Sequence changes in an antibody Fv directed at a SiaC family protein

The surface covered by the binder was a largely helical face of a SiaC family regulatory phosphoprotein from an unclassified Ekhidna, where a hydrophobic patch lay among polar and charged side chains.

Target sequence: MNAHKITQNCQEETSPLRVVKSDLKVFTVRYLESLNLITAVGWSITDDAWIKYCQMMADIELHLKRNEELKIYFKLELMNTSSAKYLFKVLQRLNEAHAAGKNVKIYWSCASADYSSEMVETGLDMAGMCDFSFQITEA

Starting Fv: VH: EVQLVESGAEVKKPGSSVKVSCKASGGRLFSYSLSWVRQAPGQGLEWMGRIFLLYQYARYAQKFQGRVTITADESTSTAYMELSSLRSEDTAVYYCARPGYTRGGRSYDYWGQGTTVTVSS VL: QSALTQPASVSGSLGQSVTISCTGTSSDIDDDSAFSWYQQHPGKAPNLMIYDTNQAPGVSNRFSGSKSGNTASLTISGLQAEDEADYYCSSHPNPPGIVFGGGTKLTVL

Here is the predicted structure of the unmutated complex.
């Protein structure tokens, strides 16, 4: 259950070999246009996390061409330095959208993570760089 | 453990600029924000702005927008505040300050010793 | 900034208690805003005493912070001569960062 082709085609399969959250650390970005929503959930620590932030940026651009409102929901277990720098670029794009009159908001959830105190501090730093609503929710 | 050491006192003429440095040690410098706060003689504390060191991104109080520039050099663990078009009202002690064990940069646990800048003709 | 209002001075006798108030006067300071308190002796940098309602590490429990709505209070019990200093509150409006009150001079009689 490790070949990249087979994993992609069998994504719904789950191995019961052990109960650890780290068997596969996943970072998932989803775009839900009808809800004016992007969600970013999981482990923003892999070398390919930048691809997910590039996808998020493309979704932001597409959505805001057609809509006046966008919400982004983050529930991150952990974030590394390179991911933080990509997220910073996303925040600056949202600052520009806000300055142009778009209604943008971020929700930053820290509940139930092993690293919740680090993620609260990261969220507060991110909020400090935003001109728009950035809400941190705790457990 | 965390120590912030600022550059020495300066005497400046009106219309010139001043650049104050703040060298940090201890902890992870680039994981924190660093702020500049000034205090004119006999007056209160006045927040000028801060830099988010990891992102090299600075934000300023509206009063100082356009006159202040806050930067940092990772290789020397040093932050800088430059204030231009100086006036006599800019005579003050200039502090660098940094958060620590408090929530997300909302309070300042560590302060530099202060740099006196005197603006006189 | 004058978004936070403090009395200019307060006084108290050795061993007694004093309370210093700090009130947000801007809509950017609301019921959920956290407040901090700093002590500053002449010629010295400010020293963090209270963050939100908690003592900073190493700060005596004679110093306590409380909040009701947009008003924070610093209470100093068992006044000592060394408590004579200037006291500043701060808060964090959303945005642009940090604001300080005008400061309160505490005189110990």
């Amino acid at each position: 259950m490790n070949a990249h082709k087979i994993t992609q085609n069998c994504q719904e399969e789950t191995s019961p070999l052990r109960v650890v959250k780290s068997d596969l650390k996943v970072f998932t970005v989803r775009y839900l246009e009808s809800l004016n929503l992007i969600t970013a959930v999981g482990w923003s620590i892999t070398d390919d996390a930048w691809i997910k932030y590039c996808q998020m940026m493309a979704d932001i651009e597409l959505h805001l061409k057609r809509n006046e409102e966008l919400k982004i929901y983050f529930k991150l277990e952990l974030m590394n330095t390179s991911s933080a720098k990509y997220l910073f670029k996303v925040l600056q794009r949202l600052n520009e959208a806000h300055a142009a009159g778009k209604n943008v908001k971020i929700y930053w959830s820290c509940a139930s993570a092993d690293y919740s105190s680090e993620m609260v501090e990261t969220g507060l730093d991110m909020a400090g760089m935003c001109d728009f609503s950035f809400q941190i929710t705790e457990a | 453990e965390v120590q912030l050491v600022e550059s020495g006192a300066e005497v400046k003429k009106p219309g010139s600029s001043v650049k104050v440095s703040c060298k940090a040690s201890g902890g992870r410098l680039f994981s924190y924000s660093l702020s500049w706060v000034r205090q004119a003689p006999g007056q209160g504390l006045e927040w000028m702005g801060r830099i988010f060191l990891l992102y090299q991104y600075a934000r300023y109080a509206q009063k100082f927008q356009g006159r202040v520039t806050i930067t940092a050099d990772e290789s020397t663990s040093t932050a800088y505040m430059e204030l231009s078009s100086l006036r006599s009202e800019d005579t003050a002690v200039y502090y660098c300050a940094r958060p620590g064990y408090t929530r997300g940069g909302r309070s300042y646990d560590y302060w530099g010793q202060g740099t006196t800048v005197t603006v006189s003709s | 900034q004058s978004a936070l209002t403090q009395p200019a001075s307060v006084s108290g006798s050795l061993g007694q208690s004093v309370t210093i108030s700090c009130t947000g006067t801007s809509s950017d300071i609301d019921d959920d805003s956290a407040f901090s308190w700093y002590q500053q002796h002449p010629g010295k940098a400010p020293n963090l005493m209270i963050y939100d309602t908690n003592q900073a590490p190493g700060v005596s429990n004679r110093f306590s912070g409380s909040k009701s709505g947009n008003t924070a209070s610093l209470t100093i019990s068992g006044l000592q001569a060394e408590d004579e200093a200037d006291y500043y509150c701060s808060s964090h409006p959303n945005p642009p960062g940090i604001v300080f009150g005008g400061g309160t001079k505490l005189t110990v009689l």

All structures and binding outcomes were computed predictions, with nothing measured in the laboratory. Numbering is sequential along each chain; binder residues are marked heavy or light, and all others belong to the target. Each step modified the best design so far, the incumbent.

Initially, CDR-H2 supplied most of the interface. Heavy Phe52, Tyr55 and Tyr57 surrounded Met129, flanked by heavy Leu54 and Arg59, while heavy Arg106 of CDR-H3 rested on Leu124.

Step 1 introduced heavy F52W/Y55W. The phenylalanine had lain against Asp125, Gly128 and Met129, and the tyrosine against Ala84, Phe88 and Met129. Compared with the incumbent, the variant showed a large loss of predicted affinity and was discarded. Heavy Trp52 added a hydrogen bond to the Asp125 backbone and heavy Trp55 reached Lys85 and Met126, but the pose shifted and heavy Tyr57 lost its hydrogen bond to Gln92. The bulkier rings probably could not both fit without displacing the loop.

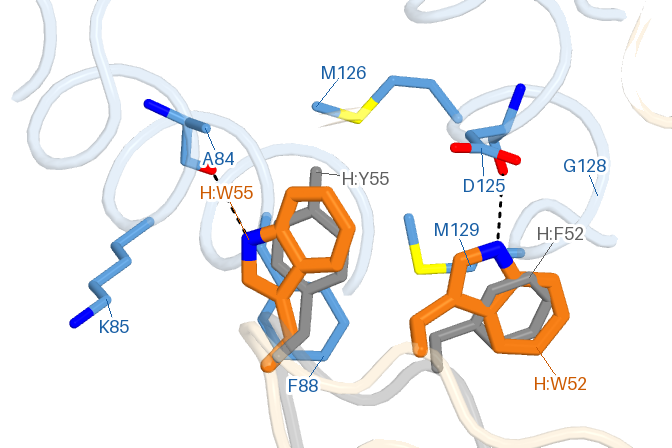
Heavy F52W/Y55W near Phe88, Asp125 and Met129, with old side chains in gray, new ones in orange and target residues in blue. Only one of the repeated predictions is pictured each time, with dashes for its possible hydrogen bonds; the text counts only contacts that most of the models share.

Step 2 tested heavy F52Y/R59Y/R106D. Besides altering the ring over Gly128 and the arginine on Leu124, it replaced heavy Arg59, which had formed a salt bridge with Asp131 and hydrogen bonds to the Gly128 and Cys130 backbone. This variant was predicted to bind far less tightly than the incumbent and was dropped. No reliable pose emerged. Removing two positive charges and adding a negative one plausibly suited this acidic region poorly.

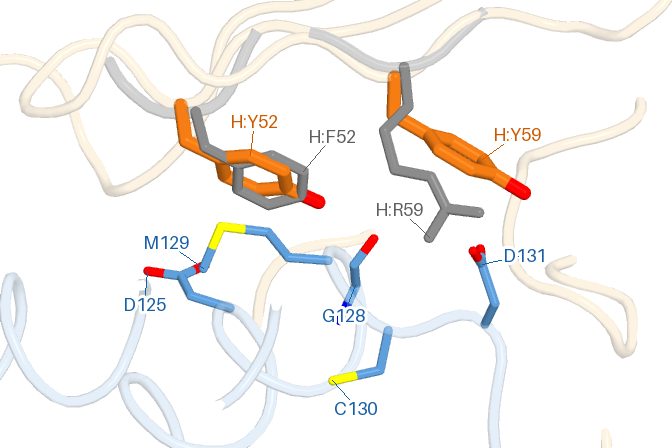
Heavy F52Y/R59Y superimposed on the earlier design's pose, beside Asp125, Gly128, Met129 and Asp131.

Step 3 made heavy L54E/Y57K/T102L. The leucine had contacted Thr81 and Lys85, the tyrosine had covered Phe88, Gln92 and Met129, and the CDR-H3 threonine had grazed Glu121. With these changes, the modelled grip was much worse, and the incumbent stood. The binder could not be placed with confidence. Burying charges where nonpolar surfaces had met may have been costly, although no single change was isolated.

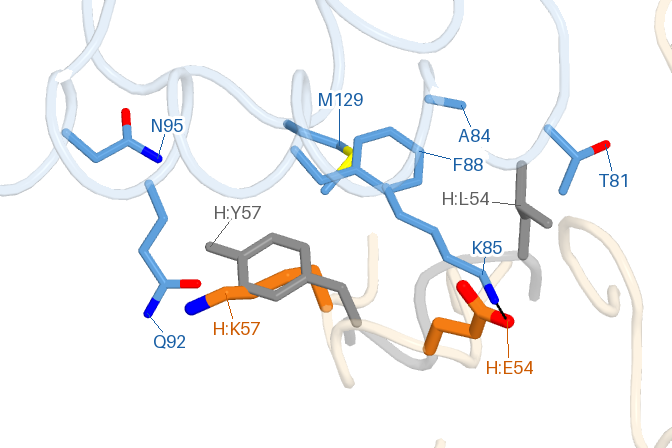
Heavy L54E/Y57K with Thr81, Lys85, Phe88, Gln92 and Met129.

Step 4, heavy Y55F/R59L, altered the ring beside Ala84 and Phe88 and the arginine paired with Asp131. Relative to the incumbent, computed affinity fell sharply, and neither change was kept. The pose was too uncertain to assign contacts. Leucine could supply neither the arginine's salt bridge nor its side-chain hydrogen bonds, a likely cause, but the missing tyrosine hydroxyl may also have mattered.

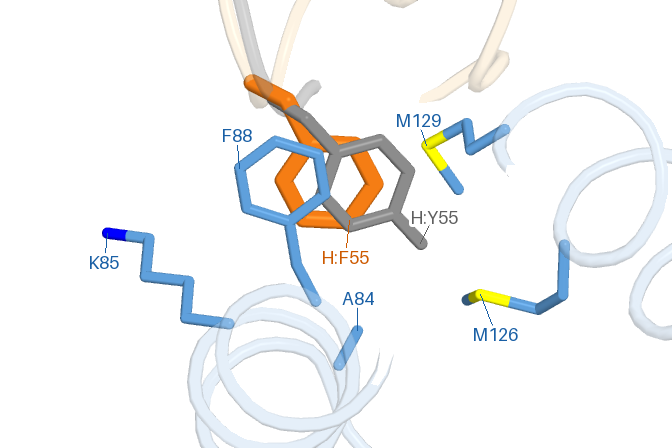
Heavy Y55F among Ala84, Lys85, Phe88 and Met129.

Step 5 combined heavy F52Y/Y101R with light P96K. The phenylalanine had covered Asp125, Gly128 and Met129, whereas the other two residues, in CDR-H3 and CDR-L3, had no persistent target contact. The variant was predicted to bind more tightly and became the incumbent. Heavy Tyr52 kept the same partners, and neither new basic residue engaged the target steadily, so the contacts did not explain the gain. Longer-range attraction to the acidic surface was one possibility.

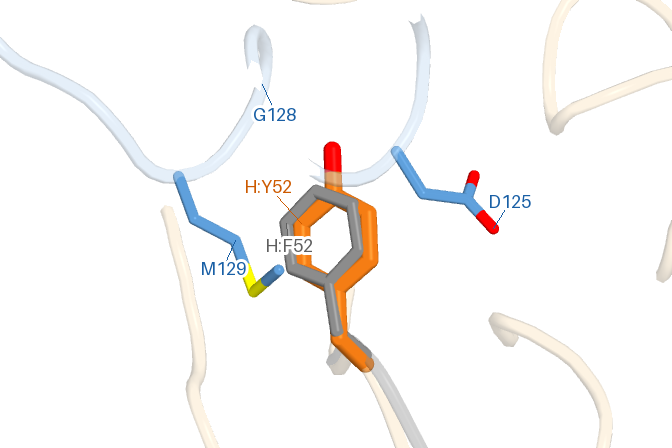
Heavy F52Y against Asp125, Gly128 and Met129.

Step 6 introduced heavy S31G/Y57F. The CDR-H1 serine had no lasting contact, and the tyrosine lay on Phe88, Gln92 and Met129, by now without its hydrogen bond. With this pair, the binder was expected to grip about as well as the incumbent, which was retained. Heavy Phe57 met the same residues, suggesting that the ring mattered more than its hydroxyl.

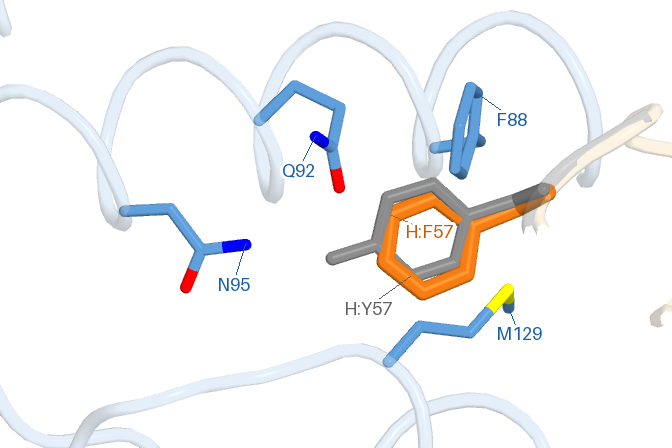
Heavy Y57F beside Phe88, Gln92 and Met129.

Step 7, heavy Y52K/Y55I/Y57L, replaced the aromatic residues surrounding Met129. Against the incumbent, the variant showed a large drop in predicted affinity and was set aside. It yielded no dependable pose. Lysine and branched aliphatic side chains presumably could not reproduce the broad, flat surfaces that the rings together had offered.

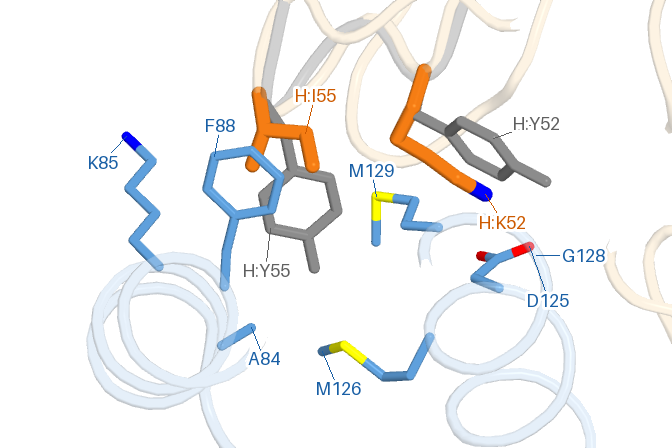
Heavy Y52K/Y55I overlaid on the earlier design's pose, with Ala84, Phe88, Asp125 and Met129.

Step 8 tested heavy Y55V/G104R. The tyrosine had contacted Ala84, Phe88 and Met129, and the CDR-H3 glycine had brushed Leu124 and Asp125. This variant was modelled as binding less tightly than the incumbent and was not adopted. Heavy Val55 touched Lys85 and Phe88 but lost Ala84 and Met129, while heavy Arg104 lay along Tyr115, Val120 and Leu124. Valine probably underfilled the hydrophobic patch, though the arginine's own effect remained unknown.

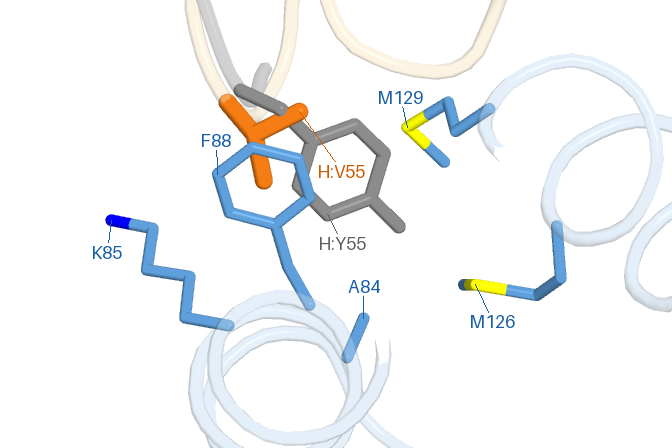
Heavy Y55V with Ala84, Lys85, Phe88 and Met129.

Step 9 made heavy R59P/R106Y, exchanging the arginines that had met Asp131 and Leu124, respectively. With these changes, the predicted grip was far weaker, and the incumbent remained. No trustworthy placement was obtained. Proline could not pair with Asp131 and may have distorted the backbone. As in steps 2 and 4, suspicion fell on the loss of heavy Arg59, although other changes accompanied it each time.

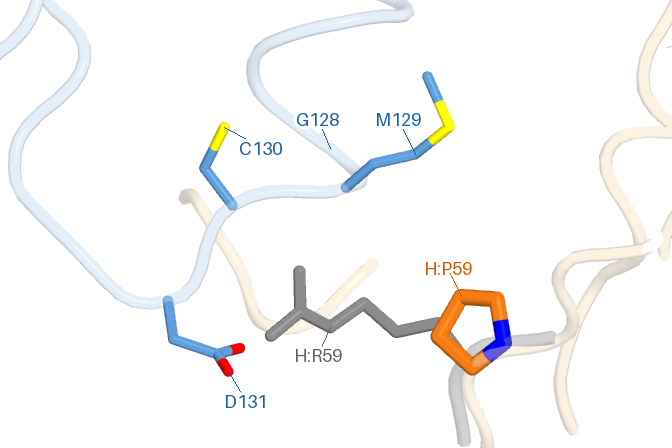
Heavy R59P near Gly128, Cys130 and Asp131.

Step 10 paired heavy G104K with light G97I. The heavy glycine had only skimmed Leu124 and Asp125, and the light glycine, in CDR-L3, had no stable contact. Compared with the incumbent, the binder gained predicted affinity, and both changes were carried forward. Heavy Lys104 made a backbone hydrogen bond to Glu121. Light Ile97 found no steady partner, but neighbouring light Lys96 settled against Gly128. Replacing the glycines may have steadied both loops near the target.

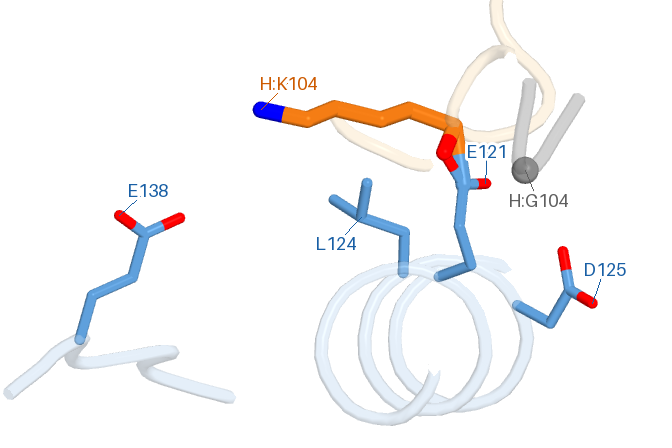
Heavy G104K with Glu121, Leu124, Asp125 and Glu138.

Step 11 introduced heavy F30L/L54F/Y57F. The CDR-H1 phenylalanine had no regular contact, the leucine had rested on Thr81 and Lys85, and the tyrosine on Phe88, Gln92 and Met129. The variant was computed to bind about as tightly as the incumbent and did not replace it. Both new rings kept their predecessors' partners, so extra bulk at heavy position 54 appeared tolerated without benefit.

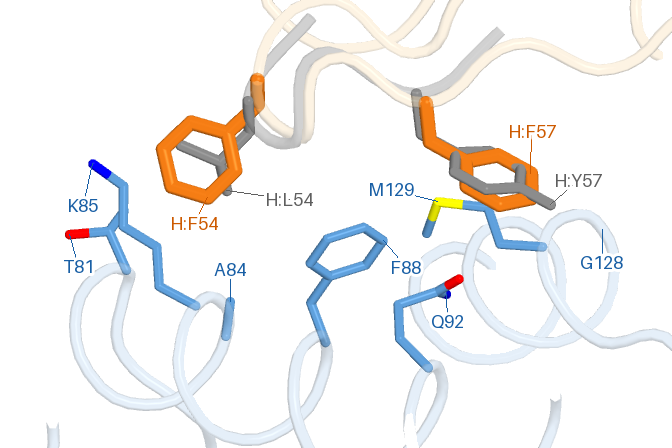
Heavy L54F/Y57F against Thr81, Lys85, Phe88, Gln92 and Met129.

Step 12 tested light P95N/K96R in CDR-L3. The proline had lain on Ala127, while the lysine had contacted Gly128 and formed a salt bridge with Asp131. With this pair, the modelled grip was about the same, and the incumbent was kept. Light Asn95 only grazed Leu124, Ala127 and Gly128. Light Arg96 rested on Asp131 and hydrogen-bonded to the backbone of Cys130, Asp131 and Phe132, and heavy Lys104 gained a salt bridge with Glu138. These interactions may merely have offset those given up.

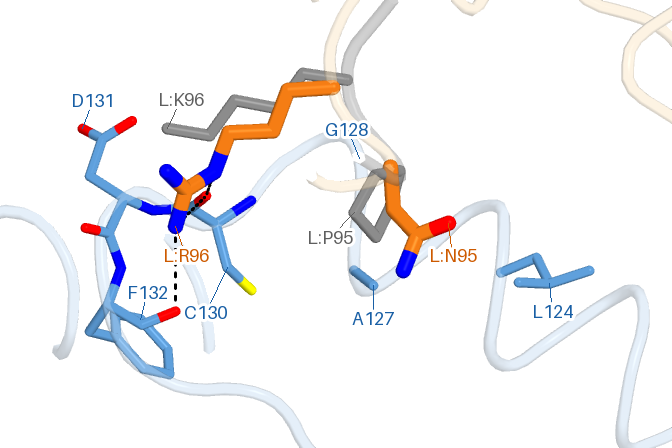
Light P95N/K96R beside Ala127, Gly128, Cys130, Asp131 and Phe132.

Step 13 made heavy L54F/Y57F/R103K, changing the leucine on Thr81 and Lys85, the tyrosine on Phe88, Gln92 and Met129, and a CDR-H3 arginine in marginal contact with Glu121. Predicted affinity was essentially unchanged from the incumbent, which stayed in place. The contacts were likewise preserved, consistent with exchanges that conserved nonpolar surface and positive charge.

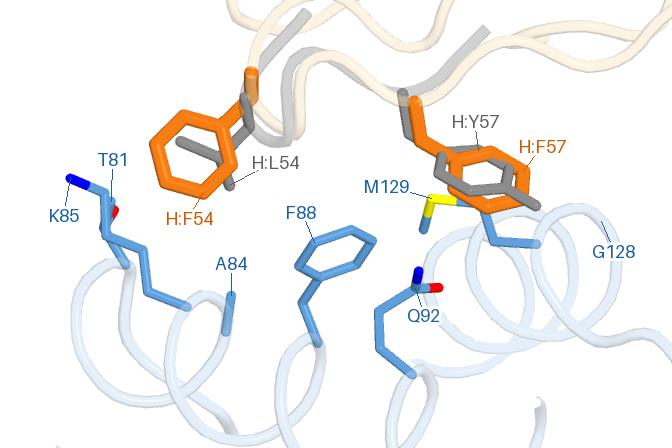
Heavy L54F/Y57F shown with Thr81, Lys85, Phe88 and Met129.

Step 14 introduced heavy Y57F/G105R. The tyrosine had covered Phe88, Gln92 and Met129, and the CDR-H3 glycine had no sustained contact. This variant was predicted to bind more tightly and became the incumbent. Heavy Phe57 kept the same partners. Heavy Arg105 formed salt bridges with Glu118 and Asp125, lay against Glu121 and made a backbone hydrogen bond to it, while heavy Lys104 gained a salt bridge with Glu121. Because the earlier variants containing heavy Y57F had been neutral, the arginine's pairing with the acidic helix was the likelier source of the gain.

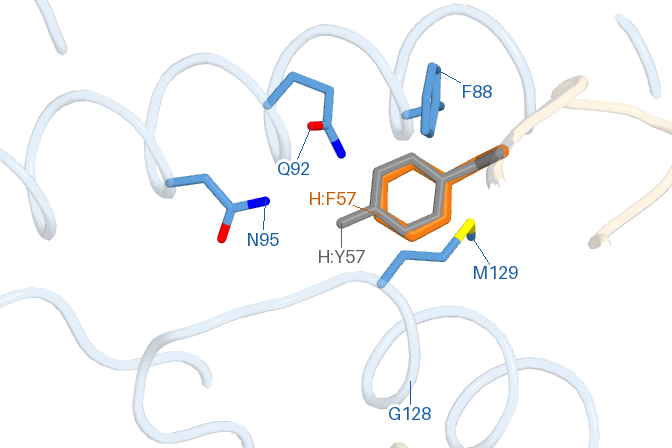
Heavy Y57F near Phe88, Gln92, Gly128 and Met129.

The design from step 14 was the best overall. It carried heavy F52Y/Y57F/Y101R/G104K/G105R and light P96K/G97I, and its predicted binding was far better than that of the starting Fv.

Final Fv: VH: EVQLVESGAEVKKPGSSVKVSCKASGGRLFSYSLSWVRQAPGQGLEWMGRIYLLYQFARYAQKFQGRVTITADESTSTAYMELSSLRSEDTAVYYCARPGRTRKRRSYDYWGQGTTVTVSS VL: QSALTQPASVSGSLGQSVTISCTGTSSDIDDDSAFSWYQQHPGKAPNLMIYDTNQAPGVSNRFSGSKSGNTASLTISGLQAEDEADYYCSSHPNPKIIVFGGGTKLTVL

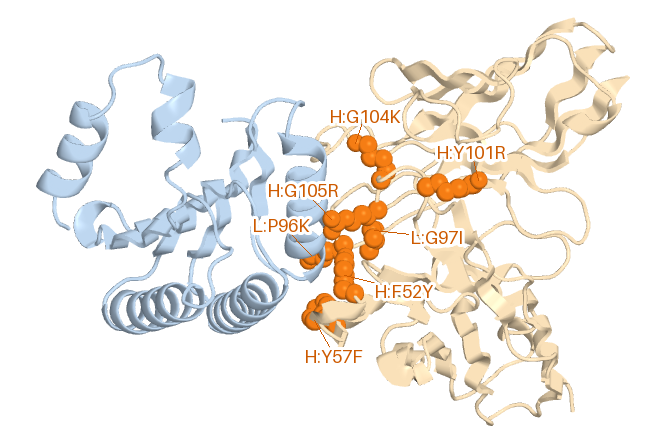
The whole final complex, with the target in pale blue, the binder in pale orange and side chains differing from the start as orange spheres.

Taken together, the predictions favored an aromatic CDR-H2 core around Phe88 and Met129: tyrosine or phenylalanine at heavy 52 and 57, tyrosine at heavy 55, and leucine or phenylalanine alongside at heavy 54. Beside this core they favored positive charge, with heavy Arg59 facing Asp131, heavy Lys104 and Arg105 facing the helix bearing Glu118, Glu121 and Asp125, and heavy Arg106 retained on Leu124. Light Pro95 and Lys96 covered a more permissive edge at Ala127 and Gly128. The features to avoid, each inferred from combined changes, were paired tryptophans in the core, aliphatic or charged replacements for its rings, acidic residues at heavy 54 or 106, and removal of heavy Arg59.